# Changes to a nanobody designed against a Niabella acylphosphatase-like protein

The target was the acylphosphatase-like domain-containing protein from Niabella.

Target sequence: MITIEISIKGAPVHAAILEQLEQKARELSITGTLTRNSDGTSVLLSSGTEADVTNYVNWFENLSRQQGFRPEVKNIAFKAFYKFSVS

Starting nanobody, numbered sequentially along the chain: QVQLQESGGGLVQAGGSLRLSCAASGRLFSLFNMGWFRKAPGKEREFVAAISRSGGSTYYADSVKGRFAFSRDNAKNTVYLQMNSLKPEDTAVYYCVADLSFDLEGGRPSGDAYWGQGTQVTVSS

Here is the predicted structure of the unmutated complex.
């Protein structure tokens, strides 16, 4: 089990994208959070197995290219979450 | 932490081929974007190639396109650079790099990148 932090810059995360993030997280058994900051940046925390998180990060990087996001990826200490949540 | 060990360098005649390997130790290899850089005497270190964490996307400097092929084997924690049609201008120390946030299209590693020790490639005419 691992947790990956992605700092999202470049463009705001719109409501339709939030739904895609949640649906893909359920599909890949990812738990975590998306936090949207008032300055237009966001932080995505993704927890799961190494394989599942790798697939989620790859999917998210493809989405980022389409949306104009500038993701910055970091490995952080594992955090447990009940589900994937947006705030 | 990730440690990287390059191998496969050596002396080869122009037109020849070499295959470089970079073995990673440490956890989470499958999450790293990987790259190769090279440093020749009197020149700045330059980008050679990058490969996405999935292996699905590869990127090359213009000077090596069509001659070099970058691949990865996540089960073995290893990446490979197949170098064909080698030229004397390819003579350099080749460095493997691992980075969670490697700008693959720009060929720019982050400040958190891990670097190998390098392997010498010498191409004689």
């Amino acid at each position: 089990m691992i947790t990956i932090e992605i700092s999202i810059k470049g463009a705001p995360v719109h409501a339709a994208i939030l739904e895609q993030l949640e649906q893909k997280a359920r599909e890949l058994s990812i738990t975590g959070t998306l936090t949207r900051n008032s300055d237009g940046t966001s932080v995505l925390l993704s927890s799961g197995t190494e394989a599942d998180v790798t697939n989620y990060v790859n999917w998210f990087e493809n989405l980022s290219r389409q949306q104009g996001f500038r993701p910055e990826v970091k490995n952080i200490a594992f955090k447990a979450f009940y589900k994937f949540s947006v705030s | 932490q990730v440690q990287l060990q390059e191998s496969g360098g050596g002396l080869v005649q122009a037109g020849g081929s070499l295959r470089l390997s970079c073995a990673a130790s440490g956890r989470l290899f499958s999450l790293f974007n990987m790259g190769w850089f090279r440093k020749a005497p009197g020149k700045e270190r330059e980008f050679v190639a990058a490969i996405s964490r999935s292996g699905g996307s590869t990127y090359y400097a213009d000077s090596v396109k069509g001659r070099f092929a970058f691949s990865r084997d996540n089960a073995k924690n290893t990446v490979y650079l197949q170098m064909n049609s080698l030229k004397p201008e390819d003579t350099a120390v080749y460095y493997c790099v691992a980075d969670l946030s490697f700008d693959l299209e720009g060929g720019r590693p982050s400040g958190d990148a891990y670097w190998g020790q390098g392997t010498q490639v010498t191409v004689s005419s």

All structures and binding effects described here were predicted by computation, and none was measured in a laboratory.

## 1. N33R/S101F

In the starting binder, the first parent, Asn33 of CDR1 grazed target Glu61, and Ser101 of CDR3 hydrogen-bonded to the backbone of target Val73. The mutant scored below the parent and was dropped. It could not be placed reliably on the target, so no contacts explained the loss.

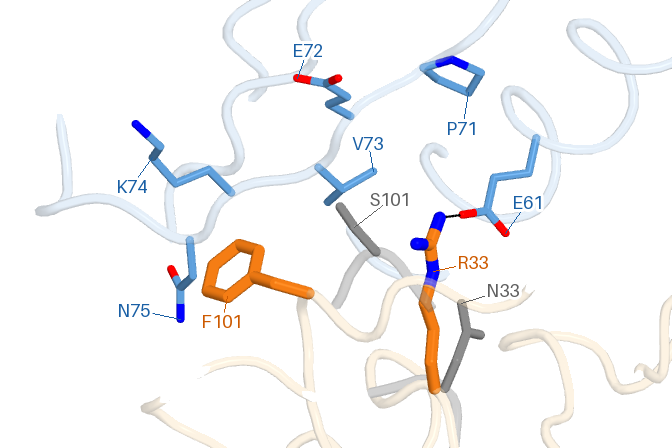
S101F and N33R, with old side chains in gray, new ones in orange, and target Glu61 and Pro71 to Asn75 in blue. The close-ups each come from a single predicted structure, whose polar contacts are dashed; the description keeps to bonds found in a majority of the models.

## 2. L100Y/S101Y

Tyrosines replaced two CDR3 neighbours: Leu100, which lay along target strand residues Val73, Lys74 and Asn75, and Ser101, bonded to the Val73 backbone. The modelled interface deteriorated, and the parent was kept. The mutant's placement was uncertain, although two large rings may have crowded the strand.

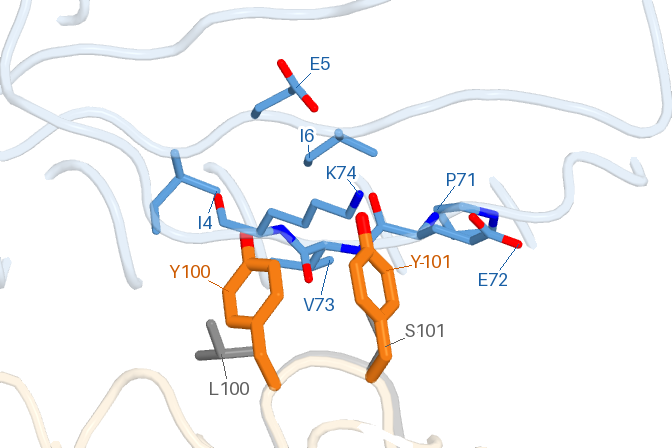
L100Y and S101Y overlaid on the parent's pose, near target Ile4 to Ile6 and Pro71 to Lys74.

## 3. F29Y/R53I

Binder Phe29 in CDR1 only brushed target Glu50, whereas Arg53 in CDR2 rested against target Val57 and Asn58 and formed a salt bridge with Glu61. This pair scored below the parent and was discarded. No dependable pose emerged. Isoleucine cannot form the salt bridge, a plausible cost that could not be separated from that of F29Y.

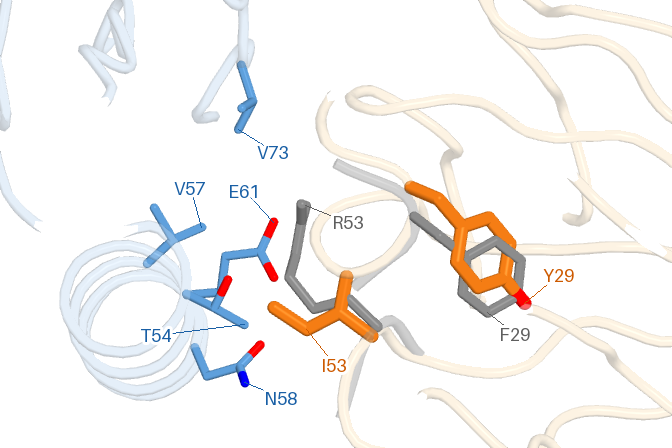
F29Y and R53I overlaid on the parent's pose, with target Thr54, Val57, Asn58, Glu61 and Val73.

## 4. D103Y/G106E

Neither Asp103 nor Gly106 in CDR3 had a consistent partner on the target. With both replaced, the modelled interface improved, and the mutant became the parent.

Binder Tyr103 leaned against target Arg70, with which Glu106 formed a salt bridge. Binder Glu105 also paired with target Arg65, and binder Asn33 hydrogen-bonded to target Glu61, although binder Arg108 now lay near the like charge of Arg70. A ring and a carboxylate both complement arginine, so either change could have helped.

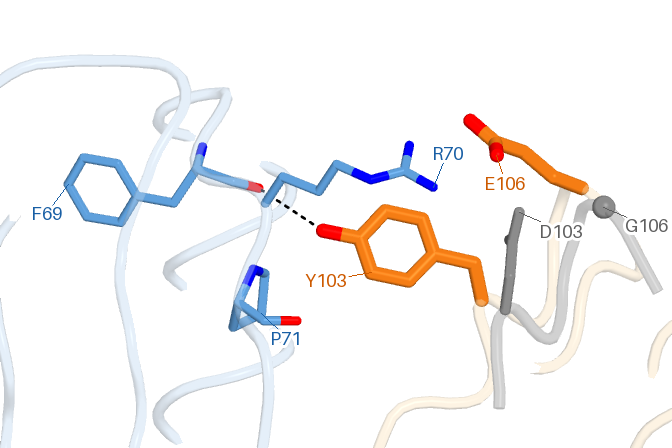
D103Y and G106E beside target Phe69, Arg70 and Pro71.

## 5. F32Y/N33E/S101G/Y103N

Binder Phe32 had no lasting contact, while Asn33, Ser101 and Tyr103 engaged target Glu61, Val73 and Arg70, respectively. The mutant scored far below the parent and was not retained. Its binding mode was unresolved. Repulsion between the new Glu33 and target Glu61, or loss of the Tyr103 ring, may have contributed.

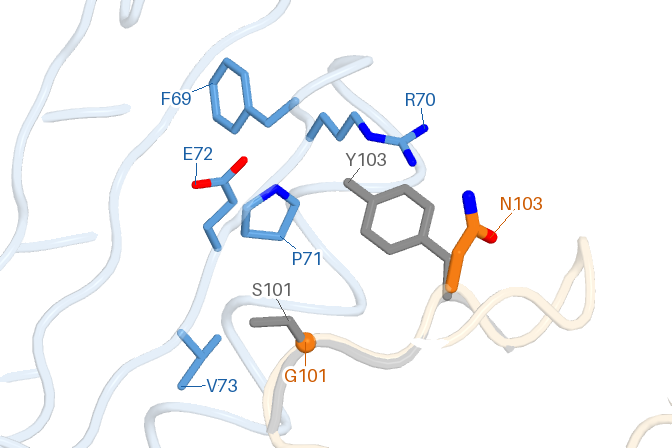
Y103N and S101G overlaid on the parent's pose, with target Phe69 to Val73.

## 6. S101R

Arginine replaced binder Ser101, the hydrogen-bond partner of the target Val73 backbone. The modelled interface deteriorated sharply, so serine stayed. No reliable pose was obtained, but this single change suggested that the position had little room, in keeping with the earlier phenylalanine and tyrosine mutants.

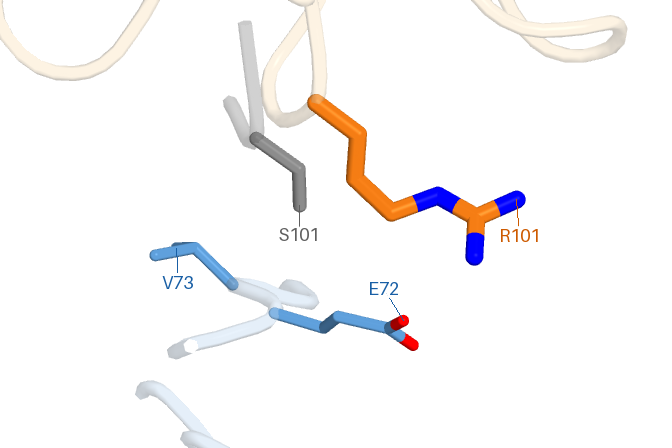
S101R next to target Glu72 and Val73.

## 7. E105D/G111D

In CDR3, Glu105 formed a salt bridge with target Arg65, and Gly111 made no regular contact. The mutant scored about level with the parent, which was kept. The shorter Asp105 only skimmed target Arg65 and Arg70, and Asp111 found no partner. Binder Arg108 no longer sat close to Arg70, so reduced repulsion may have offset the lost bridge.

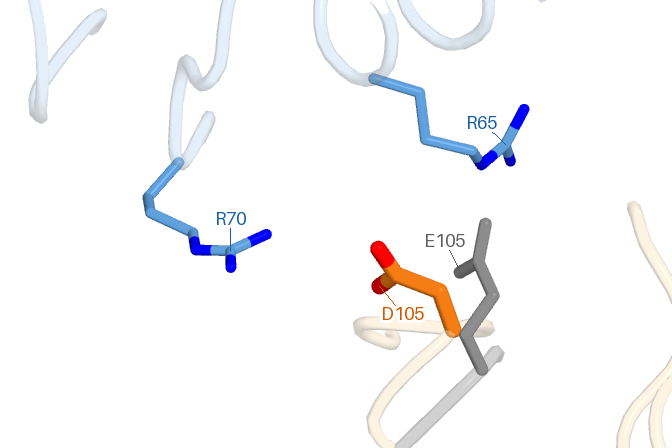
E105D with target Arg65 and Arg70.

## 8. S101G/E105D

These changes altered binder Ser101, bonded to the backbone of target Val73, and binder Glu105, paired with target Arg65. The mutant scored above the parent and replaced it.

Gly101 made only light contact with Val73, Asp105 kept the salt bridge, and binder Phe102 gained a backbone hydrogen bond to Arg65. Glycine may have let the loop settle more favorably. It was never tested alone, however, and had also been part of the poorly scoring mutant 5.

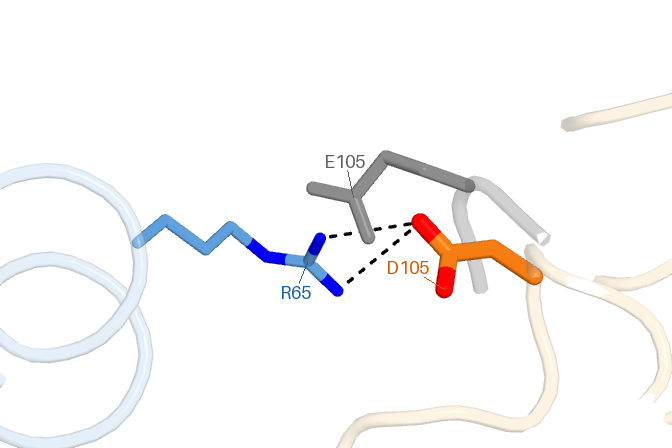
E105D beside target Arg65.

## 9. L28I/S30L/M34F/D112W

In CDR1, Leu28 contacted target Ile2, Glu50 and Asn75, Ser30 by now only grazed target Glu50 and Thr54, and Met34 had no stable contact. Asp112 in CDR3 brushed target Lys74. The modelled interface improved, and all four changes were carried forward.

Ile28 still met Ile2 and Asn75, while Leu30 lay against Glu50 and Thr54. The backbones of binder Phe29 and Leu30 both hydrogen-bonded to Glu50, and binder Leu31 reached target Val57. Phe34 and Trp112 had no steady partners.

Binder Tyr103 gained a backbone hydrogen bond to target Glu61 but left Pro71, and the hydrogen bonds from binder Asn33 and Phe102 disappeared. A closer fit of CDR1 along the target helix probably outweighed these losses, although no single change could be credited.

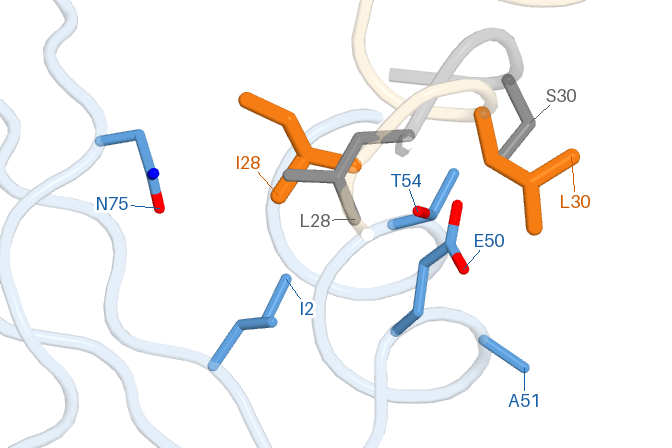
L28I and S30L with target Ile2, Glu50, Ala51, Thr54 and Asn75.

## 10. F32L

Phe32 in CDR1 made no sustained contact with the target. The leucine mutant scored above the parent and was adopted. Leu32 likewise had no partner, but neighbouring Leu31 now reached target Val53. The benefit was probably indirect, with the smaller side chain allowing the loop to adjust.

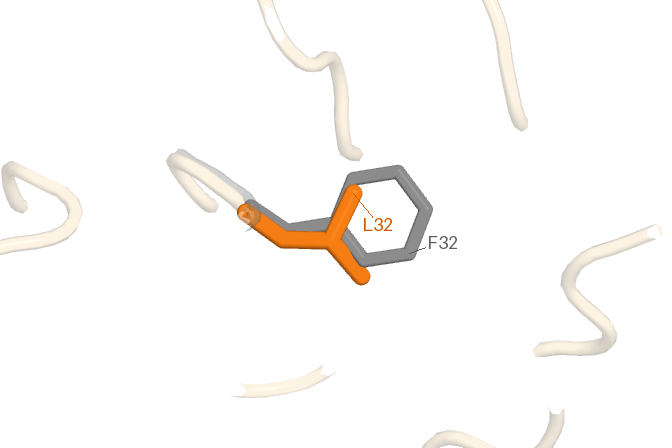
F32L, with no target residue near enough to be drawn.

## 11. F102M

Binder Phe102 sat among target Val57, Phe60, Glu61, Ser64, Pro71 and Val73, where helix, loop and strand met. With methionine the modelled interface deteriorated, and phenylalanine was retained.

Met102 kept most of these partners, adding target Ile6 and losing Ser64. Binder Arg53 gained a hydrogen bond to target Asn58, but binder Leu31 left Val53, and Tyr103 lost its backbone bond to Glu61 and its contact with Arg70. The rigid ring may have positioned the surrounding binder residues better than a flexible chain did.

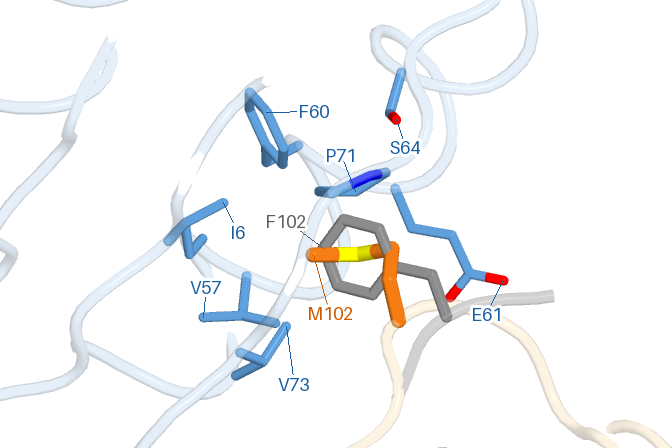
F102M among target Ile6, Val57, Phe60, Glu61, Ser64, Pro71 and Val73.

## 12. I28L/L31Y

Binder Ile28 touched target Ile2 and Asn75, and binder Leu31 nestled among target Ile4, Val53, Thr54 and Val57. The mutant scored far below the parent and was set aside.

Leu28 shifted to target Ile76, while Tyr31 contacted Ile4, Val57 and Val73 and hydrogen-bonded to Thr54. Despite new contacts elsewhere, binder Phe29 and Leu30 lost their backbone bonds to target Glu50. Because earlier parents had tolerated Leu28, displacement of CDR1 by the bulky tyrosine seemed the likelier cause, though it was not isolated.

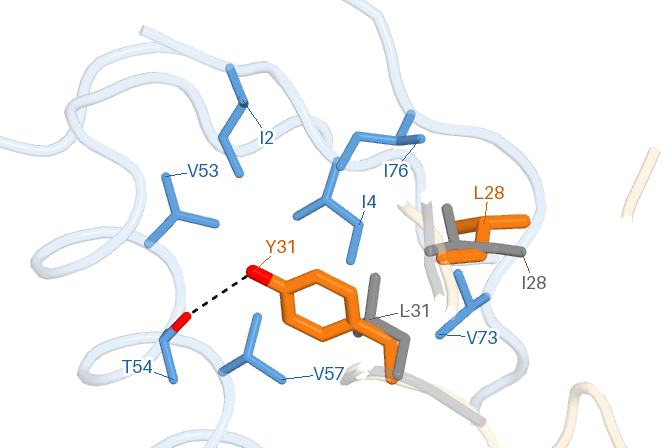
I28L and L31Y, with the parent overlaid on the mutant's pose, near target Ile2, Ile4, Val53, Thr54, Val57, Val73 and Ile76.

## 13. L30N/F102Y/Y103D/D105G

Binder Leu30 lay against target Glu50 and Thr54, Phe102 occupied the patch around target Phe60, and Asp105 paired with target Arg65. Binder Tyr103 contacted target Glu61, Ser64, Arg65 and Arg70, with hydrogen bonds to Glu61, the Ser64 side chain and the backbones of Ser64, Arg65 and Phe69.

The modelled interface deteriorated severely, leaving the parent in place. The mutant had no trustworthy pose, and the simultaneous removal of nonpolar, hydrogen-bonding and charged groups left the cause unassigned.

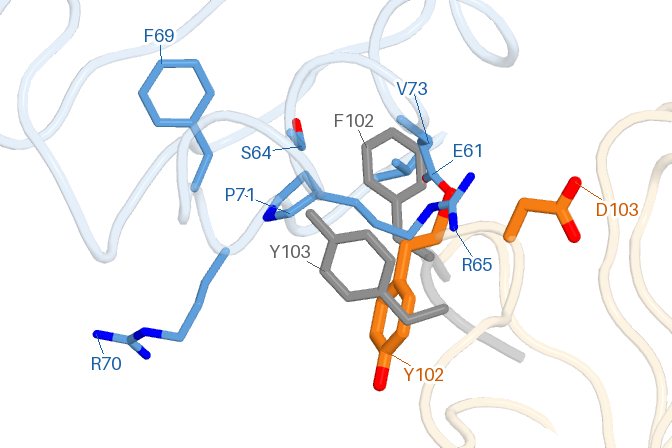
F102Y and Y103D with target Glu61, Ser64, Arg65, Phe69 to Pro71, and Val73.

## 14. Y103L

Leucine replaced binder Tyr103, which spanned the target helix at Glu61, Ser64 and Arg65 and the loop at Phe69 and Arg70. This mutant scored far below the parent and was rejected.

Leu103 merely grazed Glu61, and binder Asp105 and Glu106 lost their respective salt bridges to Arg65 and Arg70. New contacts from binder Arg27 to target Met1 and Ile2 did not compensate. The tyrosine's ring and hydroxyl probably anchored this stretch of CDR3 in a way that hydrophobicity alone could not.

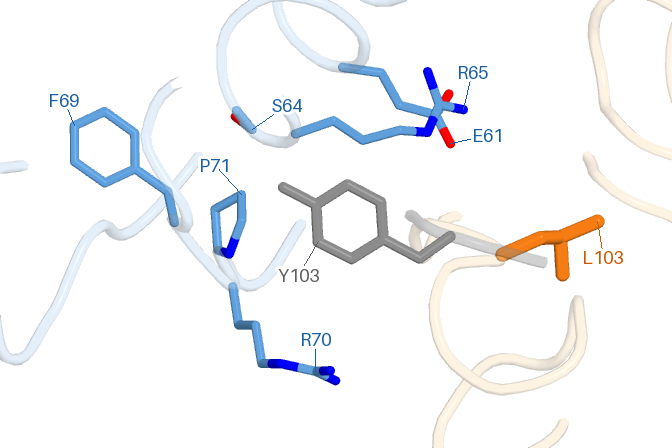
Y103L with target Glu61, Ser64, Arg65 and Phe69 to Pro71.

## 15. L100F/Y103N

Binder Leu100 rested along target Val73, Lys74 and Asn75, and Tyr103 held its network around target Ser64 and Arg70. A large deterioration of the modelled interface followed, and neither change was kept.

Phe100 retained only Val73 and Asn75, and Asn103 had no persistent contact. Binder Phe102 lost Ser64, and Asp105 lost its bridge to target Arg65. Asparagine was probably too short to stand in for tyrosine, although L100F may have added to the cost.

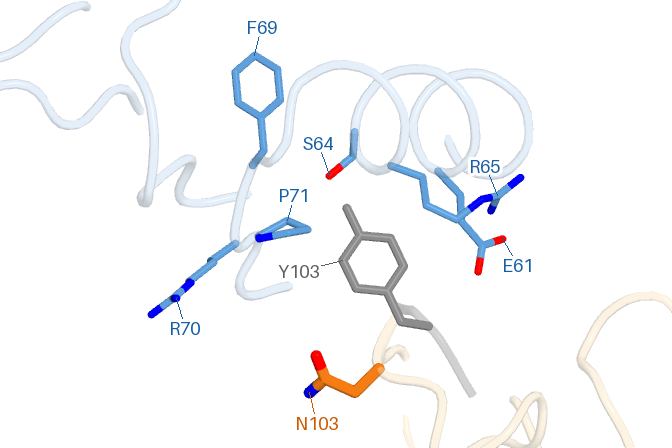
Y103N with target Glu61, Ser64, Arg65 and Phe69 to Pro71.

## 16. I28R/F102L

Binder Ile28 contacted target Ile2 and Asn75, while Phe102 lay between the target helix and Pro71 and Val73. The mutant scored far below the parent, which remained unchanged.

Arg28 kept both partners and added hydrogen bonds to Asn75 and the backbone of target Ile76. Leu102 no longer reached target Val57 or Ser64, binder Leu100 lost target Lys74, and binder Asp105 approached the like charge of target Glu61. Poorer filling at position 102 would agree with the methionine result, but the two changes were not separated.

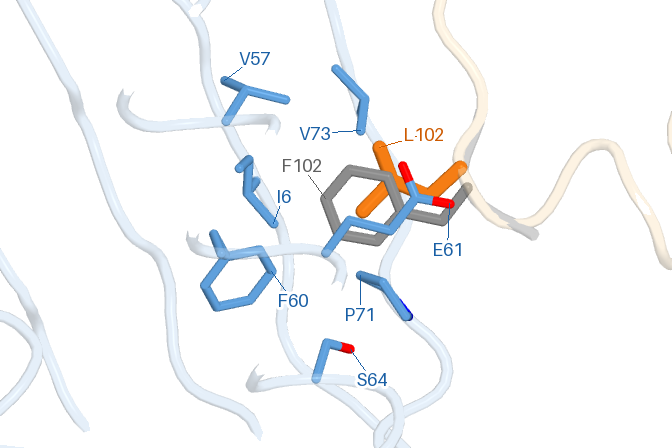
F102L among target Ile6, Val57, Phe60, Glu61, Ser64, Pro71 and Val73.

## Final design and predicted preferences

Mutant 10 was the best design overall, scoring far above the start with a confidently predicted interface. It carried L28I/S30L/F32L/M34F/S101G/D103Y/E105D/G106E/D112W.

Final sequence: QVQLQESGGGLVQAGGSLRLSCAASGRIFLLLNFGWFRKAPGKEREFVAAISRSGGSTYYADSVKGRFAFSRDNAKNTVYLQMNSLKPEDTAVYYCVADLGFYLDEGRPSGWAYWGQGTQVTVSS

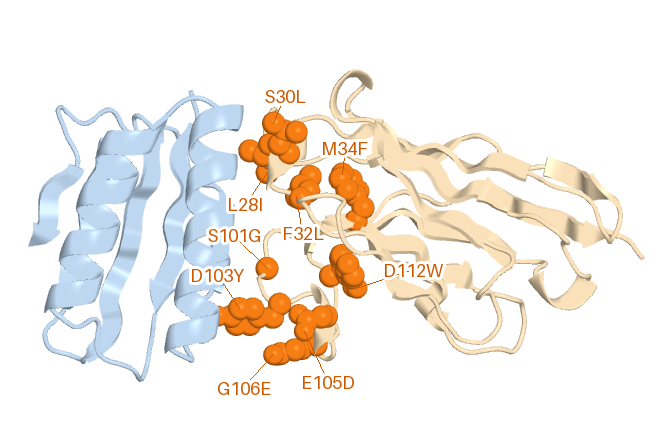
The whole final complex, with the target in pale blue, the binder in pale orange and side chains that differ from the start as orange spheres.

The predictions favored an aromatic pair in CDR3: phenylalanine at 102 for the largely nonpolar patch around target Val57, Phe60, Pro71 and Val73, and tyrosine at 103 for contact and hydrogen bonding around target Ser64, Arg65, Phe69 and Arg70. Single changes supported both choices. Acidic binder residues at 105 and 106 complemented the two target arginines, and binder Arg53 paired with target Glu61.

Elsewhere, the models favored medium-sized aliphatic side chains. Binder Ile28, Leu30 and Leu31 covered the target surface from Ile2 and Ile4 to Thr54 and Val57, with the CDR1 backbone bonded to Glu50. Binder Leu100 lay along the target strand, and leucine was preferred to phenylalanine at binder position 32.

The predictions argued against a large side chain at binder position 101, where glycine or serine was accommodated, and against removing either ring at 102 or 103. Less directly, they disfavored aromatic bulk at 31 or 100 and loss of the positive charge at 53.